Tuning an antibody against a molybdopterin synthase sulfur carrier subunit

The target is the molybdopterin synthase sulfur carrier subunit from Oomycota: MKIKVLYFASAREEIGLREEKLELPETDDKGVITLASLRRLLMDKYPQATATIESITLARNLEYSEDDVALQDGDEVALIPPISGG

The starting antibody Fv, with its heavy and light chains each numbered sequentially, is: VH: QVQLVQSGAEVKKPGASVKVSCKGSGYTFTDYYMHWVRQAPGQRLEWIGEIDPEDGETKYNQKFKGRVTLTVDISASTAYMELSSLRSEDTAVYYCARGDVLLDDALDIWGQGTLVTVSS VL: DVVMTQSPLSLPVTPGEPASISCRSSQSDPVLQAMTTLNWYLQKPGQSPQLLIYGASNRFSGVPDRFSGSGSGTDFTLKISRVEAEDVGVYYCMQDLKGLYTFGQGTKVEIK

Predicted structure:
């Protein structure tokens, strides 16, 4: 499946990208790839941003979502850290 | 040091096209988005679009979609904006500006501007 | 479509006194609000715009500490703690939402 990940605030600064297209397997042994799977993949890919990625609620298709939500082809997932203005 | 230098002023007739160049120096050209912004006399800044020099991917303000084309020549560290089917309302100063992802996509370096005059 | 509204549009100031400029986004969706970035630019007379503040509150390199930005969601503020003669010009807020950039109308700051 192909998804788009959007990075904002400290996530964007720490990762150095504003967005990224990822190709994920359609299924694993359980047949479902979730936001938890994506969160772990991103923490492995961007160890410099692990604390930020771990601490936020991901927004799937403009809705904040729990980690057990399944991903689908064409999904957009936003990493929006709670960042104070200064 | 880091700078964007634009091509000179243009005078065009309605219905013509204009192509403005923007040469970046003092930095790695493919590490930053290039944006185009215009300002008609006495008016606010207006965003036209952006291009990622690394892959040529573009985003446009819908107002200009179909009339504007953004391109880059990586080997020359130069971005181009072409605006077609010109109207008198397109008379403006056109700026290129560098977008820095590490500065939350802020436009940290601006060109000197290029005046395009469309006389009817 | 997002509209960025600045207030005031004209701001005559006395040197040494504070100034405050407001910027408001028309975006009402909390998730979309959280996905925006807000920047401030100054255009001095006859010059190109220059970056002052990025990410609502971070001063760009070389910007004097008398400039500060604050706010979140729909309401953002630029403050100048002590206006100097070199601060005259037009101040613009700009919102980036999913790669679409929208400028406010501008606030003209001038010495009275």

All structures and outcomes here are computed predictions, and none has been checked by experiment.

The first design makes two swaps, heavy Tyr33Gln and light Met35Ile, and is predicted to weaken binding. Heavy Tyr33 lies against target Arg18 and hydrogen-bonds to it, while light Met35 rests on a hydrophobic patch of target Phe8, Leu62, Ala78 and Ile80. The variant cannot be placed reliably, but losing the ring or methionine's flexible reach could loosen the fit. The starting antibody remains the current lead.

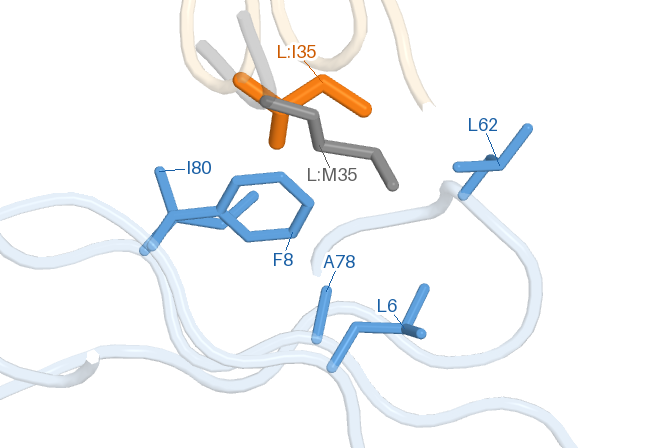
Light Met35Ile near target Phe8, Leu62, Ala78 and Ile80, with the old side chain gray, the new one orange and target residues blue. Only one of the repeated predictions is pictured each time, with dashes for its possible hydrogen bonds; the text counts only contacts that most of the models share.

Pairing heavy Asp105Tyr with light Ala34Asp gives a predicted loss. Heavy Asp105 forms salt bridges with target Arg12 and Arg18, and light Ala34 sits against target Ile80. The new contacts are uncertain. A bulky tyrosine may fit poorly between the arginines, and a charged aspartate may be costly beside a nonpolar isoleucine.

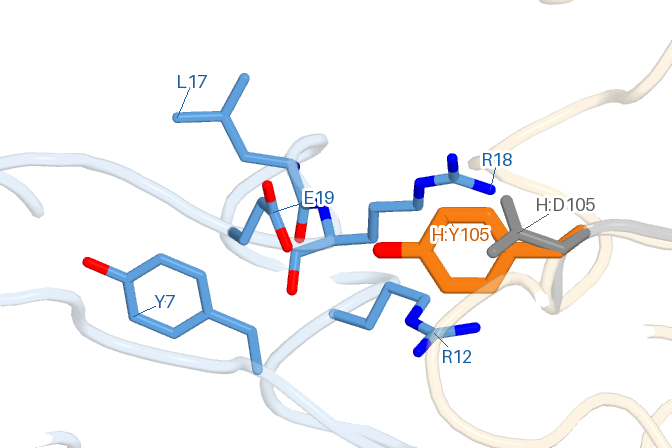
Heavy Asp105Tyr, laid onto the earlier design's pose, near target Arg12 and Arg18.

Light Thr37Ser with light Ser57Thr leaves predicted binding about the same, and neither is kept. Light Thr37 only grazes target Arg12, as light Ser57 does target Gly85 and Gly86. No dependable structure emerges, but conservative swaps at such marginal contacts plausibly have little to change.

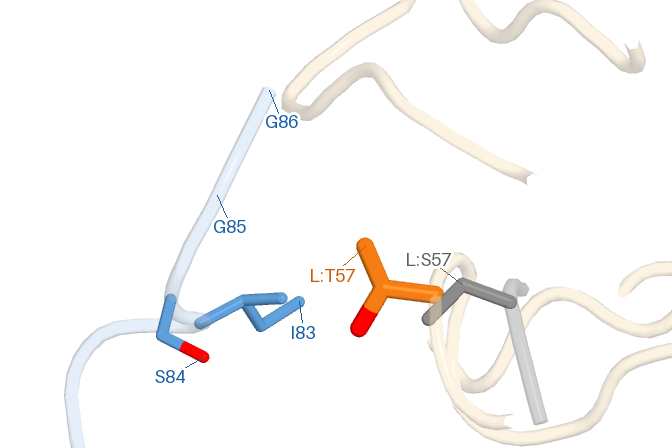
Light Ser57Thr beside target Ile83, Ser84, Gly85 and Gly86.

Heavy Glu57Trp and heavy Lys59Tyr together are predicted to diminish binding. Heavy Glu57 pairs with target Lys21 but lies near the like-charged target Glu19, while heavy Lys59 pairs with that glutamate but lies near target Arg18. Aromatic rings would remove the attractions along with the repulsions, perhaps a poor trade, although where they settle is unclear.

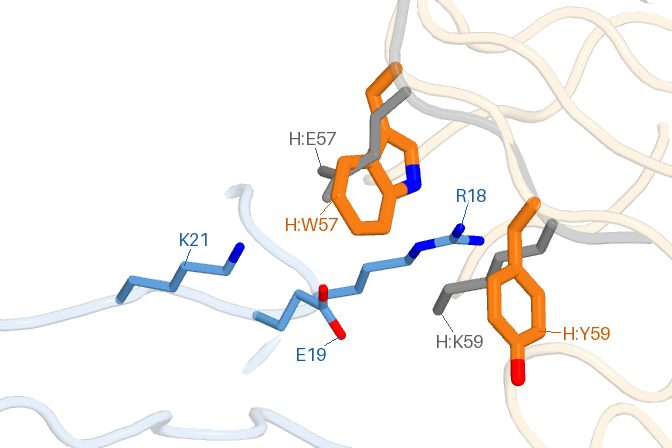
Heavy Glu57Trp and Lys59Tyr, laid onto the earlier design's pose, with target Arg18, Glu19 and Lys21.

With heavy Tyr33Phe and heavy Asp105Ser, predicted binding is essentially unchanged, so the current lead stays. Phenylalanine gives up the hydrogen bond to target Arg18 but still lies against it. Serine replaces the salt bridges to target Arg12 and Arg18 with a hydrogen bond to Arg12. This suggests that the ring matters more than the hydroxyl at heavy 33, and that a small polar residue can serve at heavy 105.

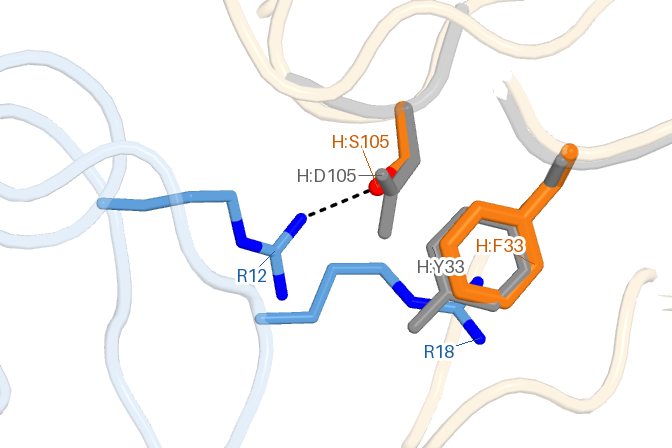
Heavy Asp105Ser and Tyr33Phe with target Arg12 and Arg18.

The next design, light Asp96Glu with light Lys98Arg, is predicted to strengthen binding. Both swaps preserve charge in CDR-L3. Light Arg98 keeps lysine's salt bridge to target Glu76 and adds packing against target Leu62, whereas light Glu96 only brushes target Arg12, with which the aspartate had a salt bridge. Arginine's broader surface may explain the gain, but the swaps are not tested separately. This design becomes the current lead.

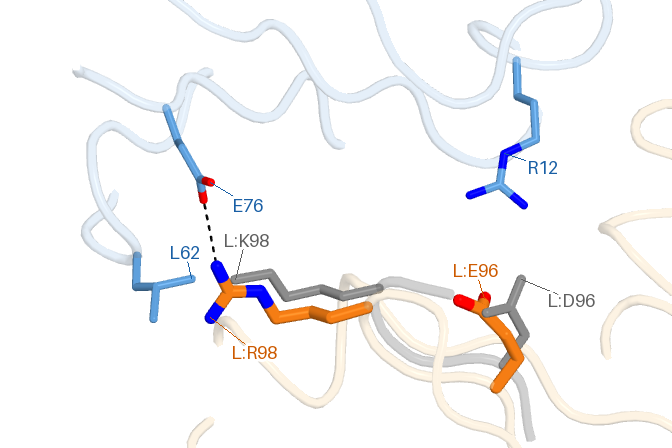
Light Lys98Arg and Asp96Glu with target Arg12, Leu62 and Glu76.

Adding heavy Lys59Arg and light Arg98Ser brings a predicted loss. In the current lead, heavy Lys59 sits near target Arg18 without its earlier salt bridge, and arginine would preserve that meeting of positive charges. Serine is probably too short to reach target Leu62 and Glu76 as light Arg98 does, though the variant's geometry is unresolved.

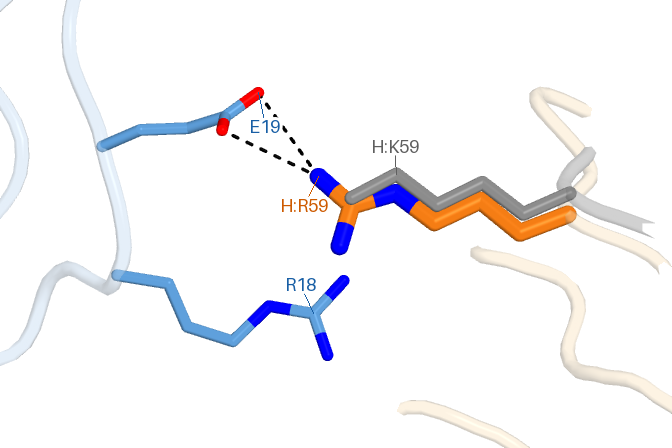
Heavy Lys59Arg near target Arg18 and Glu19.

Heavy Glu50Tyr plus heavy Lys59Met is predicted to weaken binding sharply. Methionine should relieve the repulsion between heavy Lys59 and target Arg18, but tyrosine cannot replace the salt bridge that heavy Glu50 makes to the same arginine. With no trustworthy model of the new complex, that lost bridge is a likely but unproven cause.

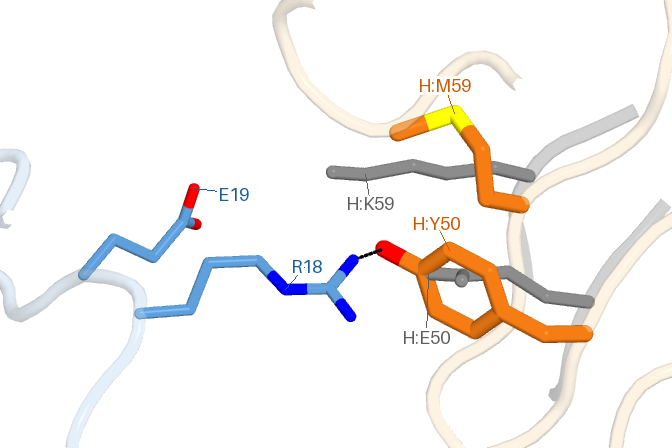
Heavy Glu50Tyr and Lys59Met beside target Arg18 and Glu19.

A design carrying heavy Val101Lys and light Arg98Met is predicted to diminish binding. Heavy Val101 nestles against target Arg12, Leu17 and Arg18, so lysine would bring positive charge into an already positive spot. Methionine, meanwhile, cannot keep the salt bridge from light Arg98 to target Glu76. Either could matter, and the new side chains cannot be located with confidence.

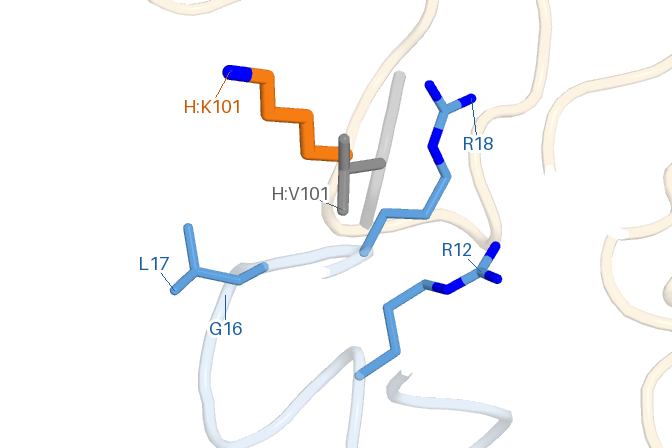
Heavy Val101Lys among target Arg12, Gly16, Leu17 and Arg18.

Combining heavy Glu50Tyr with light Val31Tyr produces a large predicted loss. The salt bridge from heavy Glu50 to target Arg18 is again sacrificed, and a big ring replaces the compact valine resting on target Leu62 and Tyr64. How this variant docks is uncertain. Both designs containing heavy Glu50Tyr fare very poorly, which points toward the glutamate without isolating it.

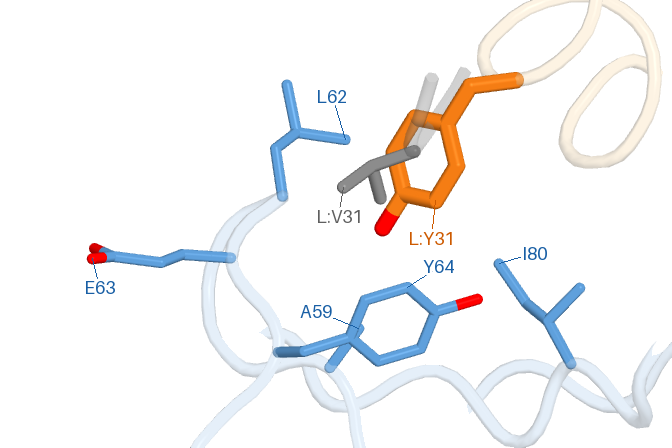
Light Val31Tyr near target Leu62, Glu63 and Tyr64.

Heavy Asp104Leu and heavy Leu107Phe, both in CDR-H3, are predicted to boost binding. Heavy Asp104 starts out paired with target Arg12, but in the current lead it only skims that residue and target Ala9. Leucine packs against target Ala9, Arg12 and Glu13, plausibly because even charged side chains have nonpolar stems to lean on. Heavy Val101 also gains contact with target Gly16. Neither residue at heavy 107 touches the target consistently, though an effect on loop shape is possible. Both swaps join the current lead.

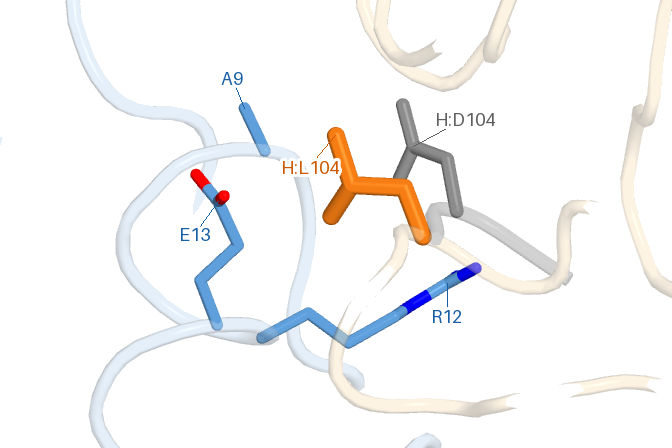
Heavy Asp104Leu with target Ala9, Arg12 and Glu13.

For heavy Leu102Phe with heavy Asp105Gln, the result is a steep predicted loss. Heavy Leu102 makes only glancing contact with target Glu13 and Gly16, while heavy Asp105 bridges target Arg12 and Arg18. The variant has no reliable placement. Because serine is tolerated at heavy 105 in an earlier design, lost charge may not be the whole story, and glutamine's length or phenylalanine's bulk could contribute.

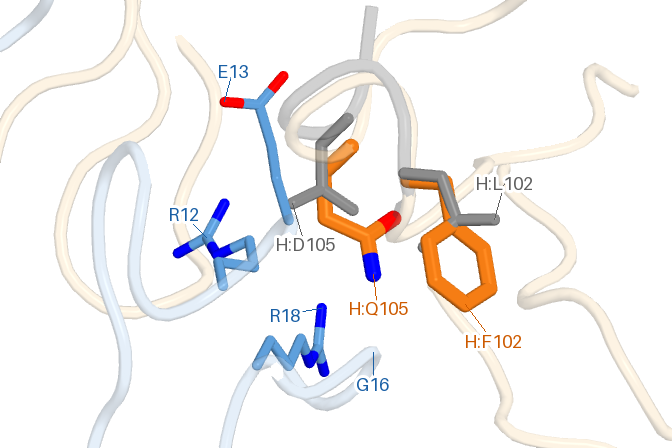
Heavy Asp105Gln and Leu102Phe with target Arg12, Glu13, Gly16 and Arg18.

Heavy Leu102Gln with light Val31Ile is predicted to strengthen binding greatly. Where leucine hardly engages, heavy Gln102 hydrogen-bonds to the backbone of target Glu13 and packs against target Gly16. An amide may suit this spot because backbone carbonyls near the end of a helix often lack partners. Light Ile31 keeps valine's contact with target Leu62 and trades target Tyr64 for Glu63.

Nearby, heavy Val101 picks up target Arg18 and light Ala34 picks up target Pro81, while light Leu32 slips off target Leu62 and light Arg98 loses its salt bridge to target Glu76. With so much shifting, neither swap can take sole credit. Both are carried into the current lead.

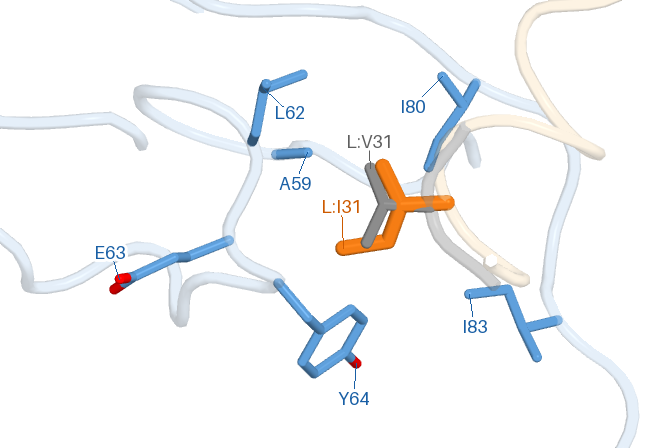
Light Val31Ile near target Leu62, Glu63, Tyr64 and Ile80.

Light Leu32Phe and light Glu96Pro are predicted to diminish binding severely. Phenylalanine packs against target Leu62, which light Leu32 now only grazes. However, light Glu96 has a salt bridge to target Arg12 in the current lead, and proline makes no lasting contact. CDR-L1 shifts too: light Ala34 leaves target Ile80 and Pro81, while light Ile31 and Met35 move onto that isoleucine. The lost bridge, proline's rigid backbone or this rearrangement may outweigh the added packing.

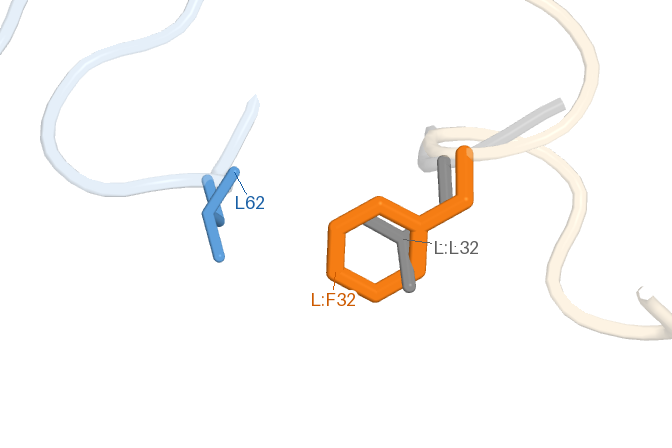
Light Leu32Phe beside target Leu62.

Next come heavy Gln102Tyr and light Tyr101Pro, a predicted loss. The new tyrosine still covers target Gly16 but lacks the hydrogen bond to the target Glu13 backbone. Proline drops the hydrogen bond from light Tyr101 to target Arg18, and light Ala34 again leaves target Ile80 and Pro81. New packing of light Leu32 on target Leu62 and light Met35 on target Ile80 apparently does not compensate.

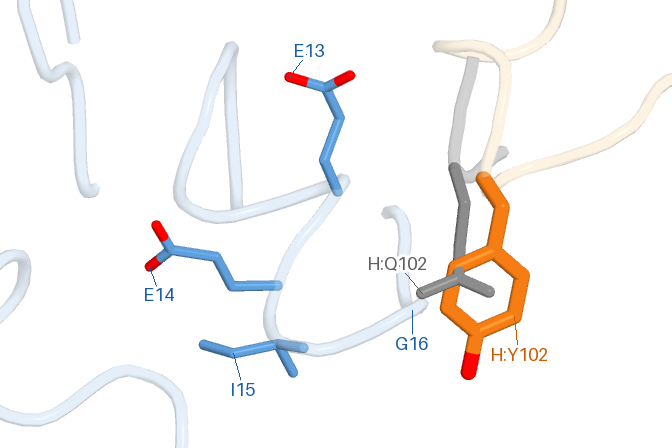
Heavy Gln102Tyr alongside target Glu13, Glu14, Ile15 and Gly16.

Together, heavy Tyr33Leu and heavy Gln102Ser are predicted to weaken binding greatly. Leucine scarcely reaches target Arg18, where the ring had packed. Serine only brushes target Glu13, losing both the backbone hydrogen bond and the contact with target Gly16. Light Arg98 regains its salt bridge to target Glu76, but that seems too little to offset the shorter reach of the new side chains.

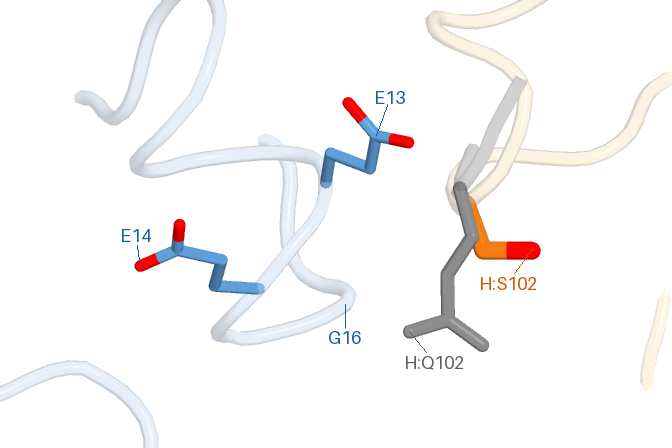
Heavy Gln102Ser near target Glu13, Glu14 and Gly16.

Light Tyr54Ala with light Glu96Gln gives a large predicted loss. Glutamine resembles glutamate in shape but has no charge, and the salt bridge to target Arg12 fades to a faint touch. Alanine removes a framework tyrosine's slight contact with target Glu13. Light Ala34 also loses target Ile80 and Pro81 as light Met35 gains that isoleucine. The missing charge is a plausible cause, though the tyrosine may also support the neighboring loops.

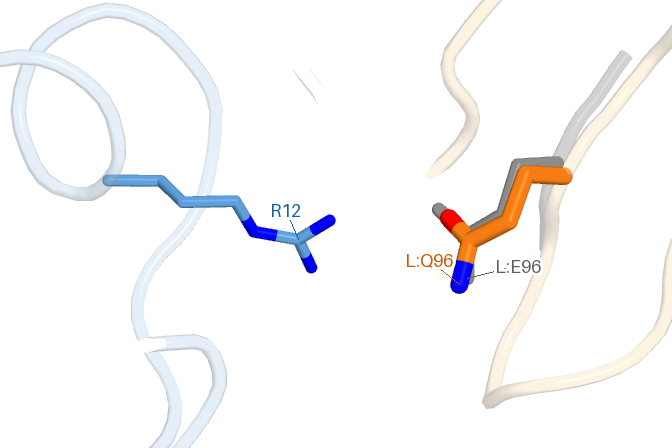
Light Glu96Gln beside target Arg12.

The best design overall carries heavy Leu102Gln, Asp104Leu and Leu107Phe with light Val31Ile, Asp96Glu and Lys98Arg. It is predicted to bind far more strongly than the starting antibody, with moderate confidence in its modelled interface.

Its sequence is: VH: QVQLVQSGAEVKKPGASVKVSCKGSGYTFTDYYMHWVRQAPGQRLEWIGEIDPEDGETKYNQKFKGRVTLTVDISASTAYMELSSLRSEDTAVYYCARGDVQLLDAFDIWGQGTLVTVSS VL: DVVMTQSPLSLPVTPGEPASISCRSSQSDPILQAMTTLNWYLQKPGQSPQLLIYGASNRFSGVPDRFSGSGSGTDFTLKISRVEAEDVGVYYCMQELRGLYTFGQGTKVEIK

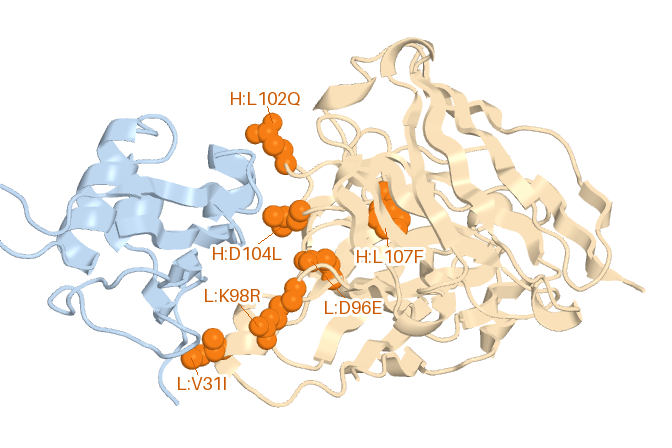
The whole final complex, with the target pale blue, the antibody pale orange and side chains that differ from the start as orange spheres.

The predictions favor a binder that surrounds target Arg12 and Arg18 with acids and close packing. Heavy Glu50 pairs with target Arg18, light Glu96 with target Arg12, and heavy Asp105 with both, although serine appears tolerable at heavy 105. An aromatic ring at heavy 33, a hydrogen bond from light Tyr101, and nonpolar heavy Val101 and Leu104 complete that setting. At heavy 102, they favor glutamine, which is long and polar enough to bond with the target Glu13 backbone. The target's hydrophobic patch of Phe8, Leu62, Ile80 and Pro81 is best met by nonpolar light Ile31, Ala34 and Met35.

Since the swaps all come in pairs, advice on any single position is an inference. Still, the predictions argue against removing the acids at heavy 50 and light 96, putting positive charge at heavy 101 or an acid at light 34, enlarging heavy 105, and replacing the polar contacts of CDR-L3 with proline.